# Tuning a minibinder against a Sebaldella DUF503 protein

Our target is a DUF503 domain-containing protein from Sebaldella.

Target sequence: MYVSVLKLKMKLPYSESLKDKRMVKNSVRDKIERNYKALVKEIDTQDNKKVLSLGVIYASSAQTNAEQQINKILEYLERNYDYEFYETEKYIEKF

Starting binder sequence: QEDEDEEEELIEAFKELLKALFDFKAENKKKGGKDKEYFDEDALENVEEALKDLYEEYLERKGEEVSEDAIEDFLKKVQALVMRLFQ

Co-folded model of the target and the binder:
């Protein structure tokens, strides 16, 4: 079984509260979980209303599928959200 | 055939168990990390046992040998993943 991980940060320049950030987080999580069957969690910057840090976890029996899905997820986010993405990290491990 | 559907169900169950582990870690951190060592060890053990059973079934579906070493290695990788992301 192959587990792939995408870590990223998004700058939220218009977020003025943790509630504003939570709305963006929930939107991103719901779309990714629904469209790509990946687990999405906020990591690192829970107390920073201007930065949303996410870990995205996908699993597959096929290595290429695990890798391709996190690549597709990143492309989806970049296309559908008008935020600056940075500190992007991808890795895959055989479990 | 049905083997692929069952494999996908095991992978989905794996992701649900991972979510439970992440929720566990998030809740403990929220309590300041020191006020008490209260950590629902029974719930954690239940999740780890479910992960063990899931991986055993996954290996059987793939036609691979089920061994205690393989199960232990899997659980260590799960724990390492949670710790890596939950920092």
């Amino acid at each position: 079984m192959y587990v792939s991980v995408l870590k990223l940060k998004m700058k939220l320049p218009y977020s003025e509260s943790l509630k504003d950030k939570r709305m963006v987080k929930n939107s991103v999580r719901d779309k990714i979980e629904r469209n790509y069957k990946a687990l999405v969690k906020e990591i690192d910057t829970q107390d920073n209303k201007k930065v949303l840090s996410l870990g995205v976890i996908y699993a597959s029996s096929a290595q290429t599928n695990a890798e391709q899905q996190i690549n597709k997820i990143l492309e989806y986010l970049e296309r559908n959200y008008d935020y600056e993405f940075y500190e992007t990290e991808k890795y895959i491990e055989k479990f | 055939q049905e083997d692929e559907d069952e494999e996908e169900e095991l992978i989905e169950a794996f992701k649900e168990l991972l979510k439970a582990l992440f929720d566990f870690k998030a809740e403990n951190k929220k309590k300041g990390g020191k006020d008490k060592e209260y950590f629902d060890e029974d719930a954690l053990e239940n999740v780890e046992e479910a992960l063990k059973d899931l991986y055993e079934e996954y290996l059987e579906r793939k036609g691979e040998e089920v061994s205690e070493d393989a199960i232990e290695d899997f659980l260590k990788k799960v724990q390492a993943l949670v710790m890596r992301l939950f920092q």

Every structure and binding outcome here is computed by a prediction model, not measured in a laboratory.

## Around the target's two termini

We begin with Phe14Glu+Lys19Glu, in the binder's first helix. Phe14 rests against the target's Met1, Val3, Ala59 and Phe95, and Lys19 against its Leu39. Here is the call: predicted binding is sharply down.

The model cannot place this variant with confidence. Putting a charge into a hydrophobic patch is probably costly, although we cannot separate the two mutations. We keep the starting design.

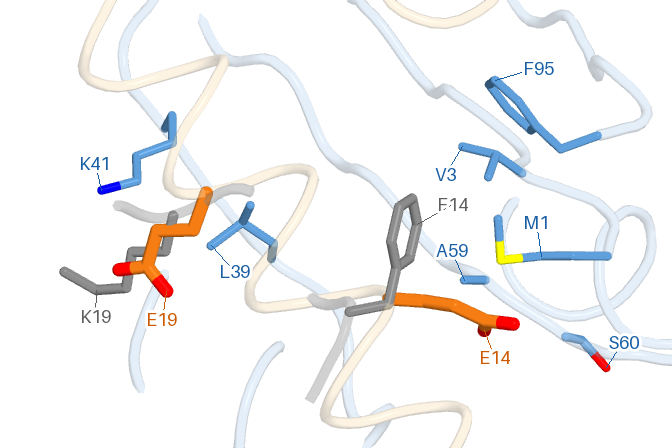
Phe14Glu+Lys19Glu, with old side chains gray, new ones orange, and target residues including Met1, Val3, Leu39 and Phe95 blue. Throughout, dashed lines are the polar contacts of just the one model drawn; the text counts only contacts that most of the models share.

Next is Tyr58Thr, in the second helix. The tyrosine lies against target Met1 and hydrogen-bonds to its backbone. Given this mutation, the variant is expected to fall short of the best design so far.

Threonine makes no lasting contact, and binder Tyr55 loses its hydrogen bond to target Phe95. The new side chain seems too short to reach, so tyrosine stays.

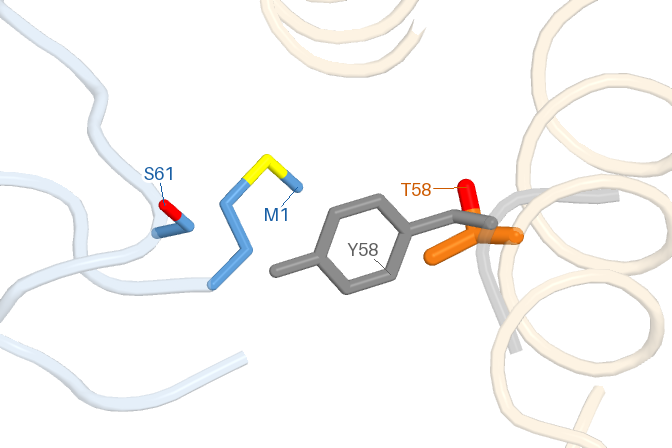
Tyr58Thr beside target Met1 and Ser61.

Now take Phe14Trp, which enlarges the ring sitting among target Met1, Val3, Ala59 and Phe95. Once it is in the sequence, predicted affinity is lower.

Tryptophan holds on to Met1 and Phe95 but loses Val3 and Ala59, and new polar contacts elsewhere do not compensate. Shape apparently matters here as well as hydrophobicity, and we retain phenylalanine.

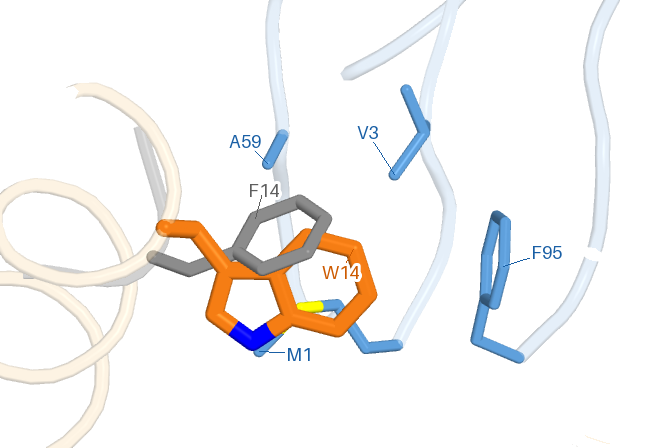
Phe14Trp with target Met1, Val3, Ala59 and Phe95.

In the third helix we try Lys77Arg. The lysine touches target Phe95 and hydrogen-bonds to the backbone of target Lys94. In summary, the predicted direction for binding is upward.

Arginine preserves both contacts and adds a salt bridge to target Glu93, while the first helix gains some packing. Its broad, charged tip may span carboxylate and backbone more easily. We carry Lys77Arg forward.

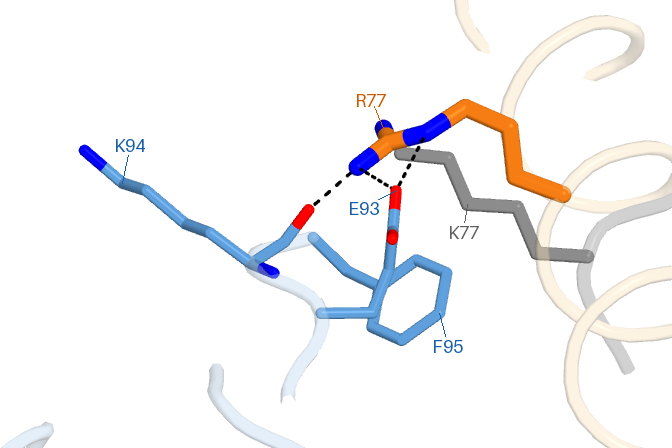
Lys77Arg alongside target Glu93, Lys94 and Phe95.

## Across the sheet and its edges

Further along that helix comes Leu85Met. The leucine contacts target Val5, Lys7, Ile43 and Ile57, with a backbone hydrogen bond to Lys7. Put simply, the binder is predicted to stick about as tightly as before.

Methionine settles on target Ile43, Gly55 and Ile57, and its backbone bonds to target Tyr91. This looks like an even trade between hydrophobic side chains, and leucine remains.

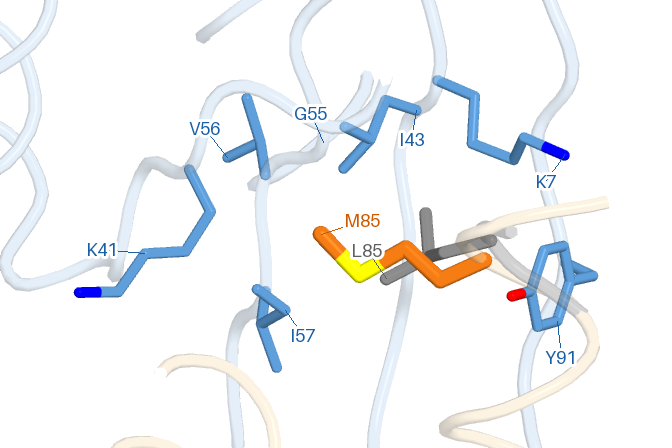
Leu85Met among target Lys7, Ile43, Gly55, Ile57 and Tyr91.

Back in the first helix, Lys19Gly removes a side chain that leans on target Leu39, close to target Lys41. With this mutation, the variant likely ranks above the best design so far in predicted binding.

Glycine only grazes those residues, and binder Lys15 now reaches Leu39. Relief of charge repulsion or crowding may outweigh glycine's usual cost in a helix. Lys19Gly joins the design.

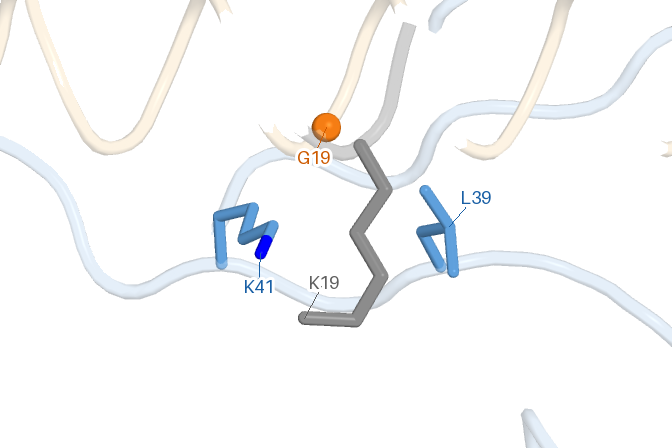
Lys19Gly facing target Leu39 and Lys41.

Consider Glu7Tyr+Arg77Lys. Binder Glu7 brushes target Ser61, while Arg77 engages target Glu93, Lys94 and Phe95. The call for this pair is that predicted binding is flat.

Tyrosine is just as peripheral as glutamate, and this time lysine makes the Glu93 salt bridge too, which could explain the tie. Neither mutation is kept.

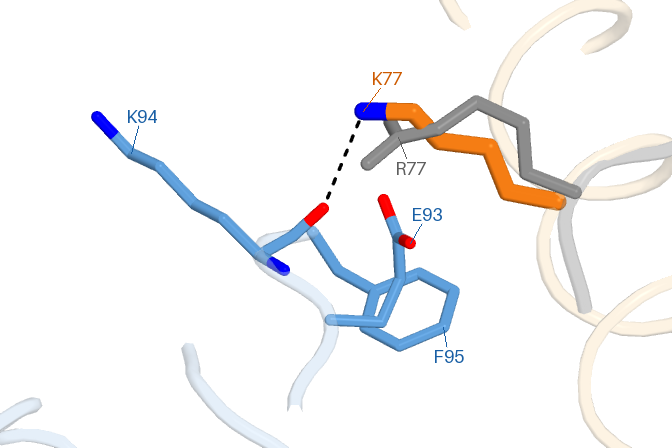
Arg77Lys with target Glu93, Lys94 and Phe95.

Glu12Asp shortens a first-helix side chain that only just reaches target Lys37. Given this change, we expect binding roughly equal to that of the best design so far.

Aspartate has no stable contact, but there was presumably little to lose. We stay with glutamate.

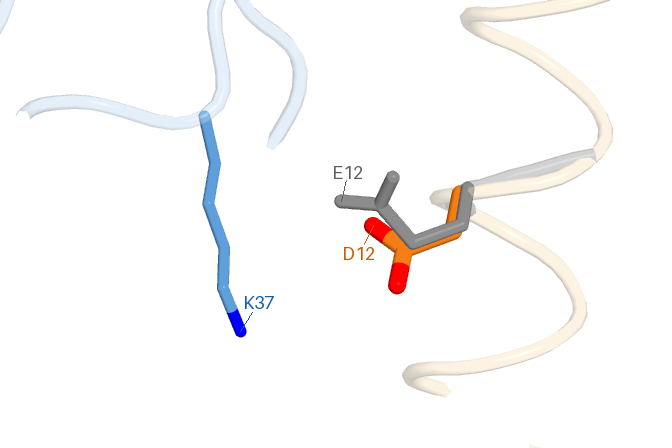
Glu12Asp near target Lys37.

Gly19Phe puts a ring where glycine skims target Leu39 and Lys41. Once phenylalanine is in place, computed affinity drops.

The ring packs against Leu39, but binder Lys15 loses its own contact there, and binder Arg84 loses a backbone hydrogen bond to target Lys7. Although binder Phe22 gains packing, bulk at position 19 seems to displace a more useful arrangement. Glycine stays.

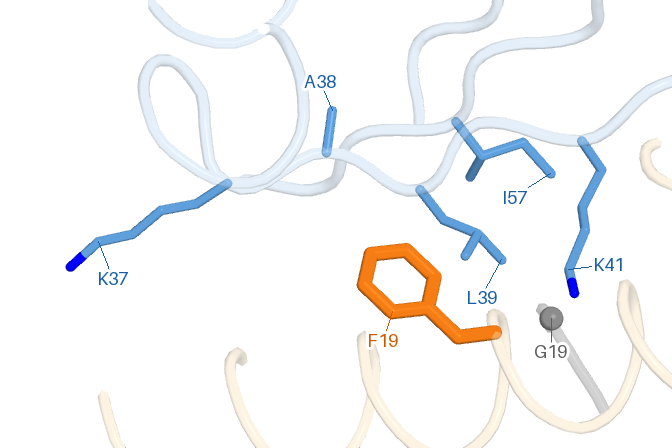
Gly19Phe with target Lys37, Ala38, Leu39, Lys41 and Ile57.

Now for Lys15Thr+Tyr58Lys. Binder Lys15 hydrogen-bonds to the backbone of target Lys37 and touches target Leu39 and Ala59; binder Tyr58 holds target Met1. With both mutations, predicted binding ranks alongside the best design so far.

Thr15 keeps only Leu39. Lys58 still lies against Met1 and bonds to the backbone of target Phe95, so its length may supply the reach that threonine lacked at 58. The two effects could also offset each other, and we adopt neither mutation.

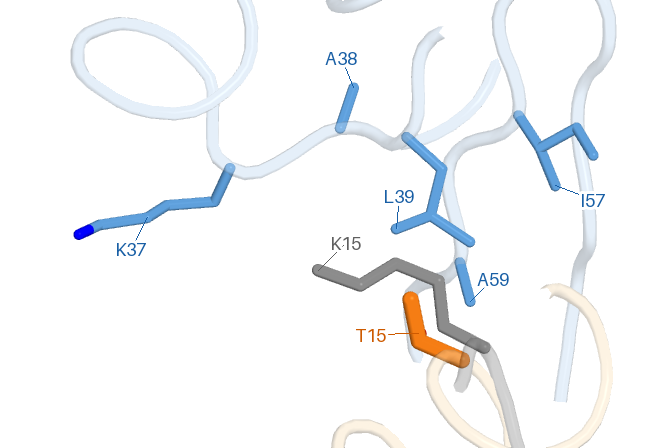
Lys15Thr beside target Lys37, Leu39 and Ala59.

## Along the third helix and its neighbors

At the binder's tail, Gln87Thr replaces a residue in glancing contact with target Lys7. Put simply, the modelled grip on the target is about the same.

Threonine is equally marginal, suggesting that this side chain contributes little. Glutamine is retained.

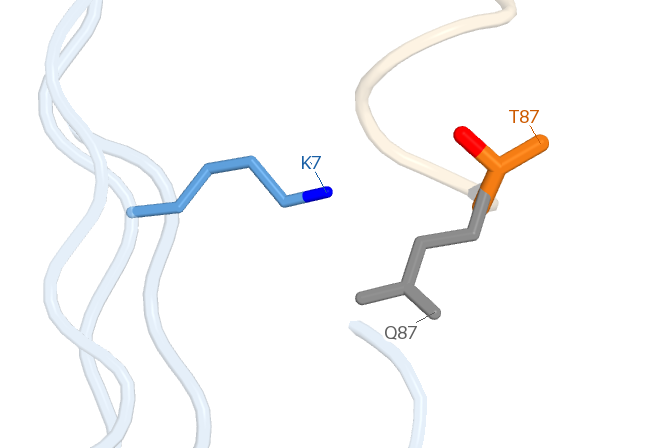
Gln87Thr next to target Lys7.

Ala26Leu+Val78Ala changes the first and third helices together. Ala26 has no persistent target contact, while Val78 presses on target Phe95. With this pair, the variant likely outranks the best design so far in computed binding.

Leu26 lightly touches target Glu42 and Gln46, and Ala78 scarcely reaches Phe95, which hardly explains a gain. The helices may have resettled, since binder Leu81 picks up target Val5 and binder Leu85 trades Val5 for target Ile43. Both mutations go forward, and we cannot credit either alone.

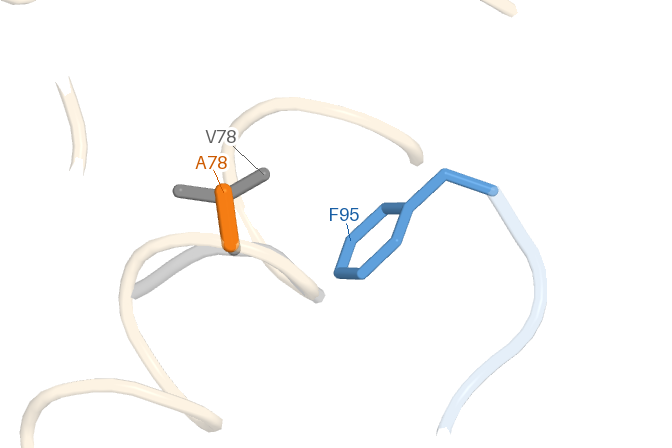
Val78Ala beside target Phe95.

Next comes Lys15Gln+Arg77Lys. Lys15 contacts target Lys37, Leu39 and Ala59, and Arg77 spans target Glu93 to Phe95. Here the call is for essentially level predicted binding.

Glutamine preserves its predecessor's contacts and adds a hydrogen bond to the Ala59 backbone, while Lys77 lacks the Glu93 salt bridge. A gain may cancel a loss, or both may be small. We leave the design as it is.

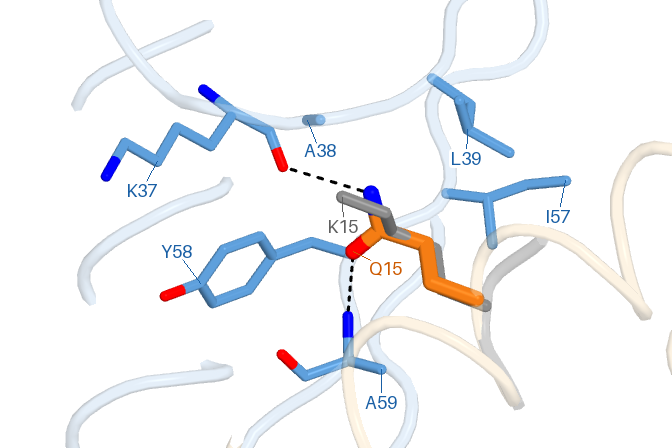
Lys15Gln with target Lys37, Leu39 and Ala59.

We return to Leu85Met, with the leucine now resting on target Lys7 and Ile43. Given this mutation, the variant is expected to match the best design so far in binding.

Methionine covers target Val5, Ile43, Gly55 and Ile57, and its backbone bonds to target Tyr91. The cost of ordering a flexible side chain may cancel the broader packing. Leucine keeps its place.

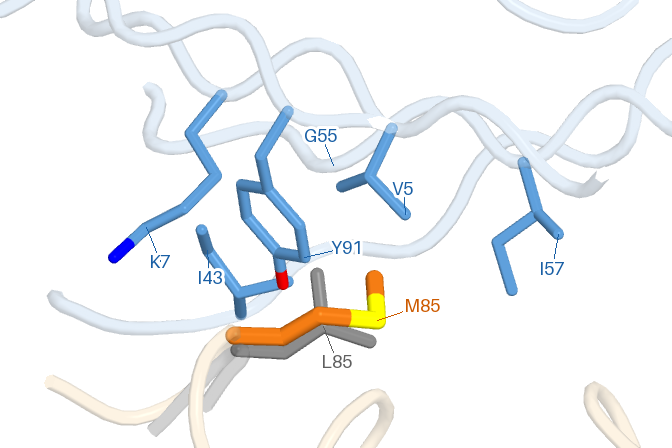
Leu85Met amid target Val5, Ile43, Gly55, Ile57 and Tyr91.

Leu85Trp sets a larger, aromatic side chain at that same contact with target Lys7 and Ile43. Once it is there, affinity is predicted to fall.

Tryptophan also reaches target Val5, Lys41 and Ile57 and hydrogen-bonds to target Tyr91. However, binder Leu81 loses both its Val5 packing and its backbone bond to Tyr91. The rigid ring probably makes its contacts at its neighbor's expense, and we set it aside.

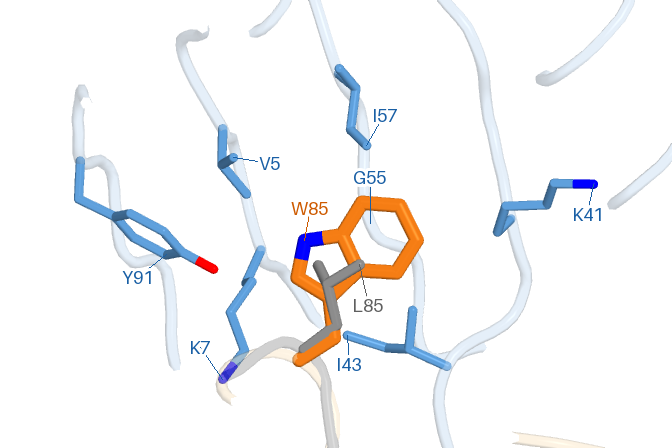
Leu85Trp among target Val5, Lys7, Lys41, Ile43, Ile57 and Tyr91.

Arg77Lys+Leu85Met alters both the contact with target Glu93, Lys94 and Phe95 and the one with target Lys7 and Ile43. In summary, predicted binding moves in neither direction.

Lysine gives up the salt bridge, while methionine packs against target Ile43, Gly55 and Ile57. Since Leu85Met alone is neutral, arginine's earlier advantage may depend on the surrounding sequence. This pair is not kept.

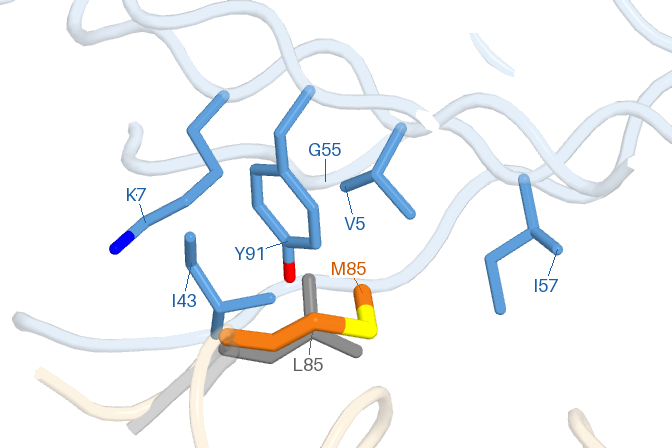
Leu85Met with target Val5, Lys7, Ile43, Gly55, Ile57 and Tyr91.

## The interface as a whole

The best design overall carries Lys19Gly+Ala26Leu+Lys77Arg+Val78Ala. It is predicted to bind far better than the starting design, with a confidently modelled interface.

Final binder sequence: QEDEDEEEELIEAFKELLGALFDFKLENKKKGGKDKEYFDEDALENVEEALKDLYEEYLERKGEEVSEDAIEDFLKRAQALVMRLFQ

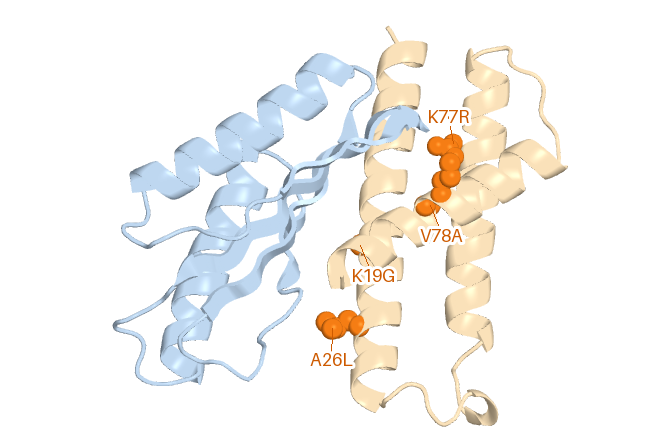
The final complex, with the target pale blue, the binder pale orange, and side chains that differ from the start as orange spheres.

So what does this target want? The predictions favor hydrophobic cover for its Met1, Val3 and Phe95, supplied by binder Ile11, Phe14, Leu18, Leu54, Tyr55, Tyr58, Phe74 and Leu81. Of the residues tried, phenylalanine suits binder position 14 best, and position 58 appears to need enough length to reach target Met1.

Around that patch, the modelled binder pairs Asp23 with target Lys41, Arg84 with target Glu89, and Arg77 with target Glu93, although lysine at 77 is tolerated in several combinations. Binder Lys15 bonds to the target's backbone, and binder Phe22 packs against target Lys41 and Ile43.

The predictions also favor glycine at binder position 19, leucine or methionine at 85, and Leu26 together with Ala78. They disfavor tryptophan at 14 or 85, phenylalanine at 19, threonine at 58 and, most strongly, glutamates at 14 and 19 together. On this surface, a larger side chain can touch more of the target and still lower predicted binding, so always check what its neighbors lose.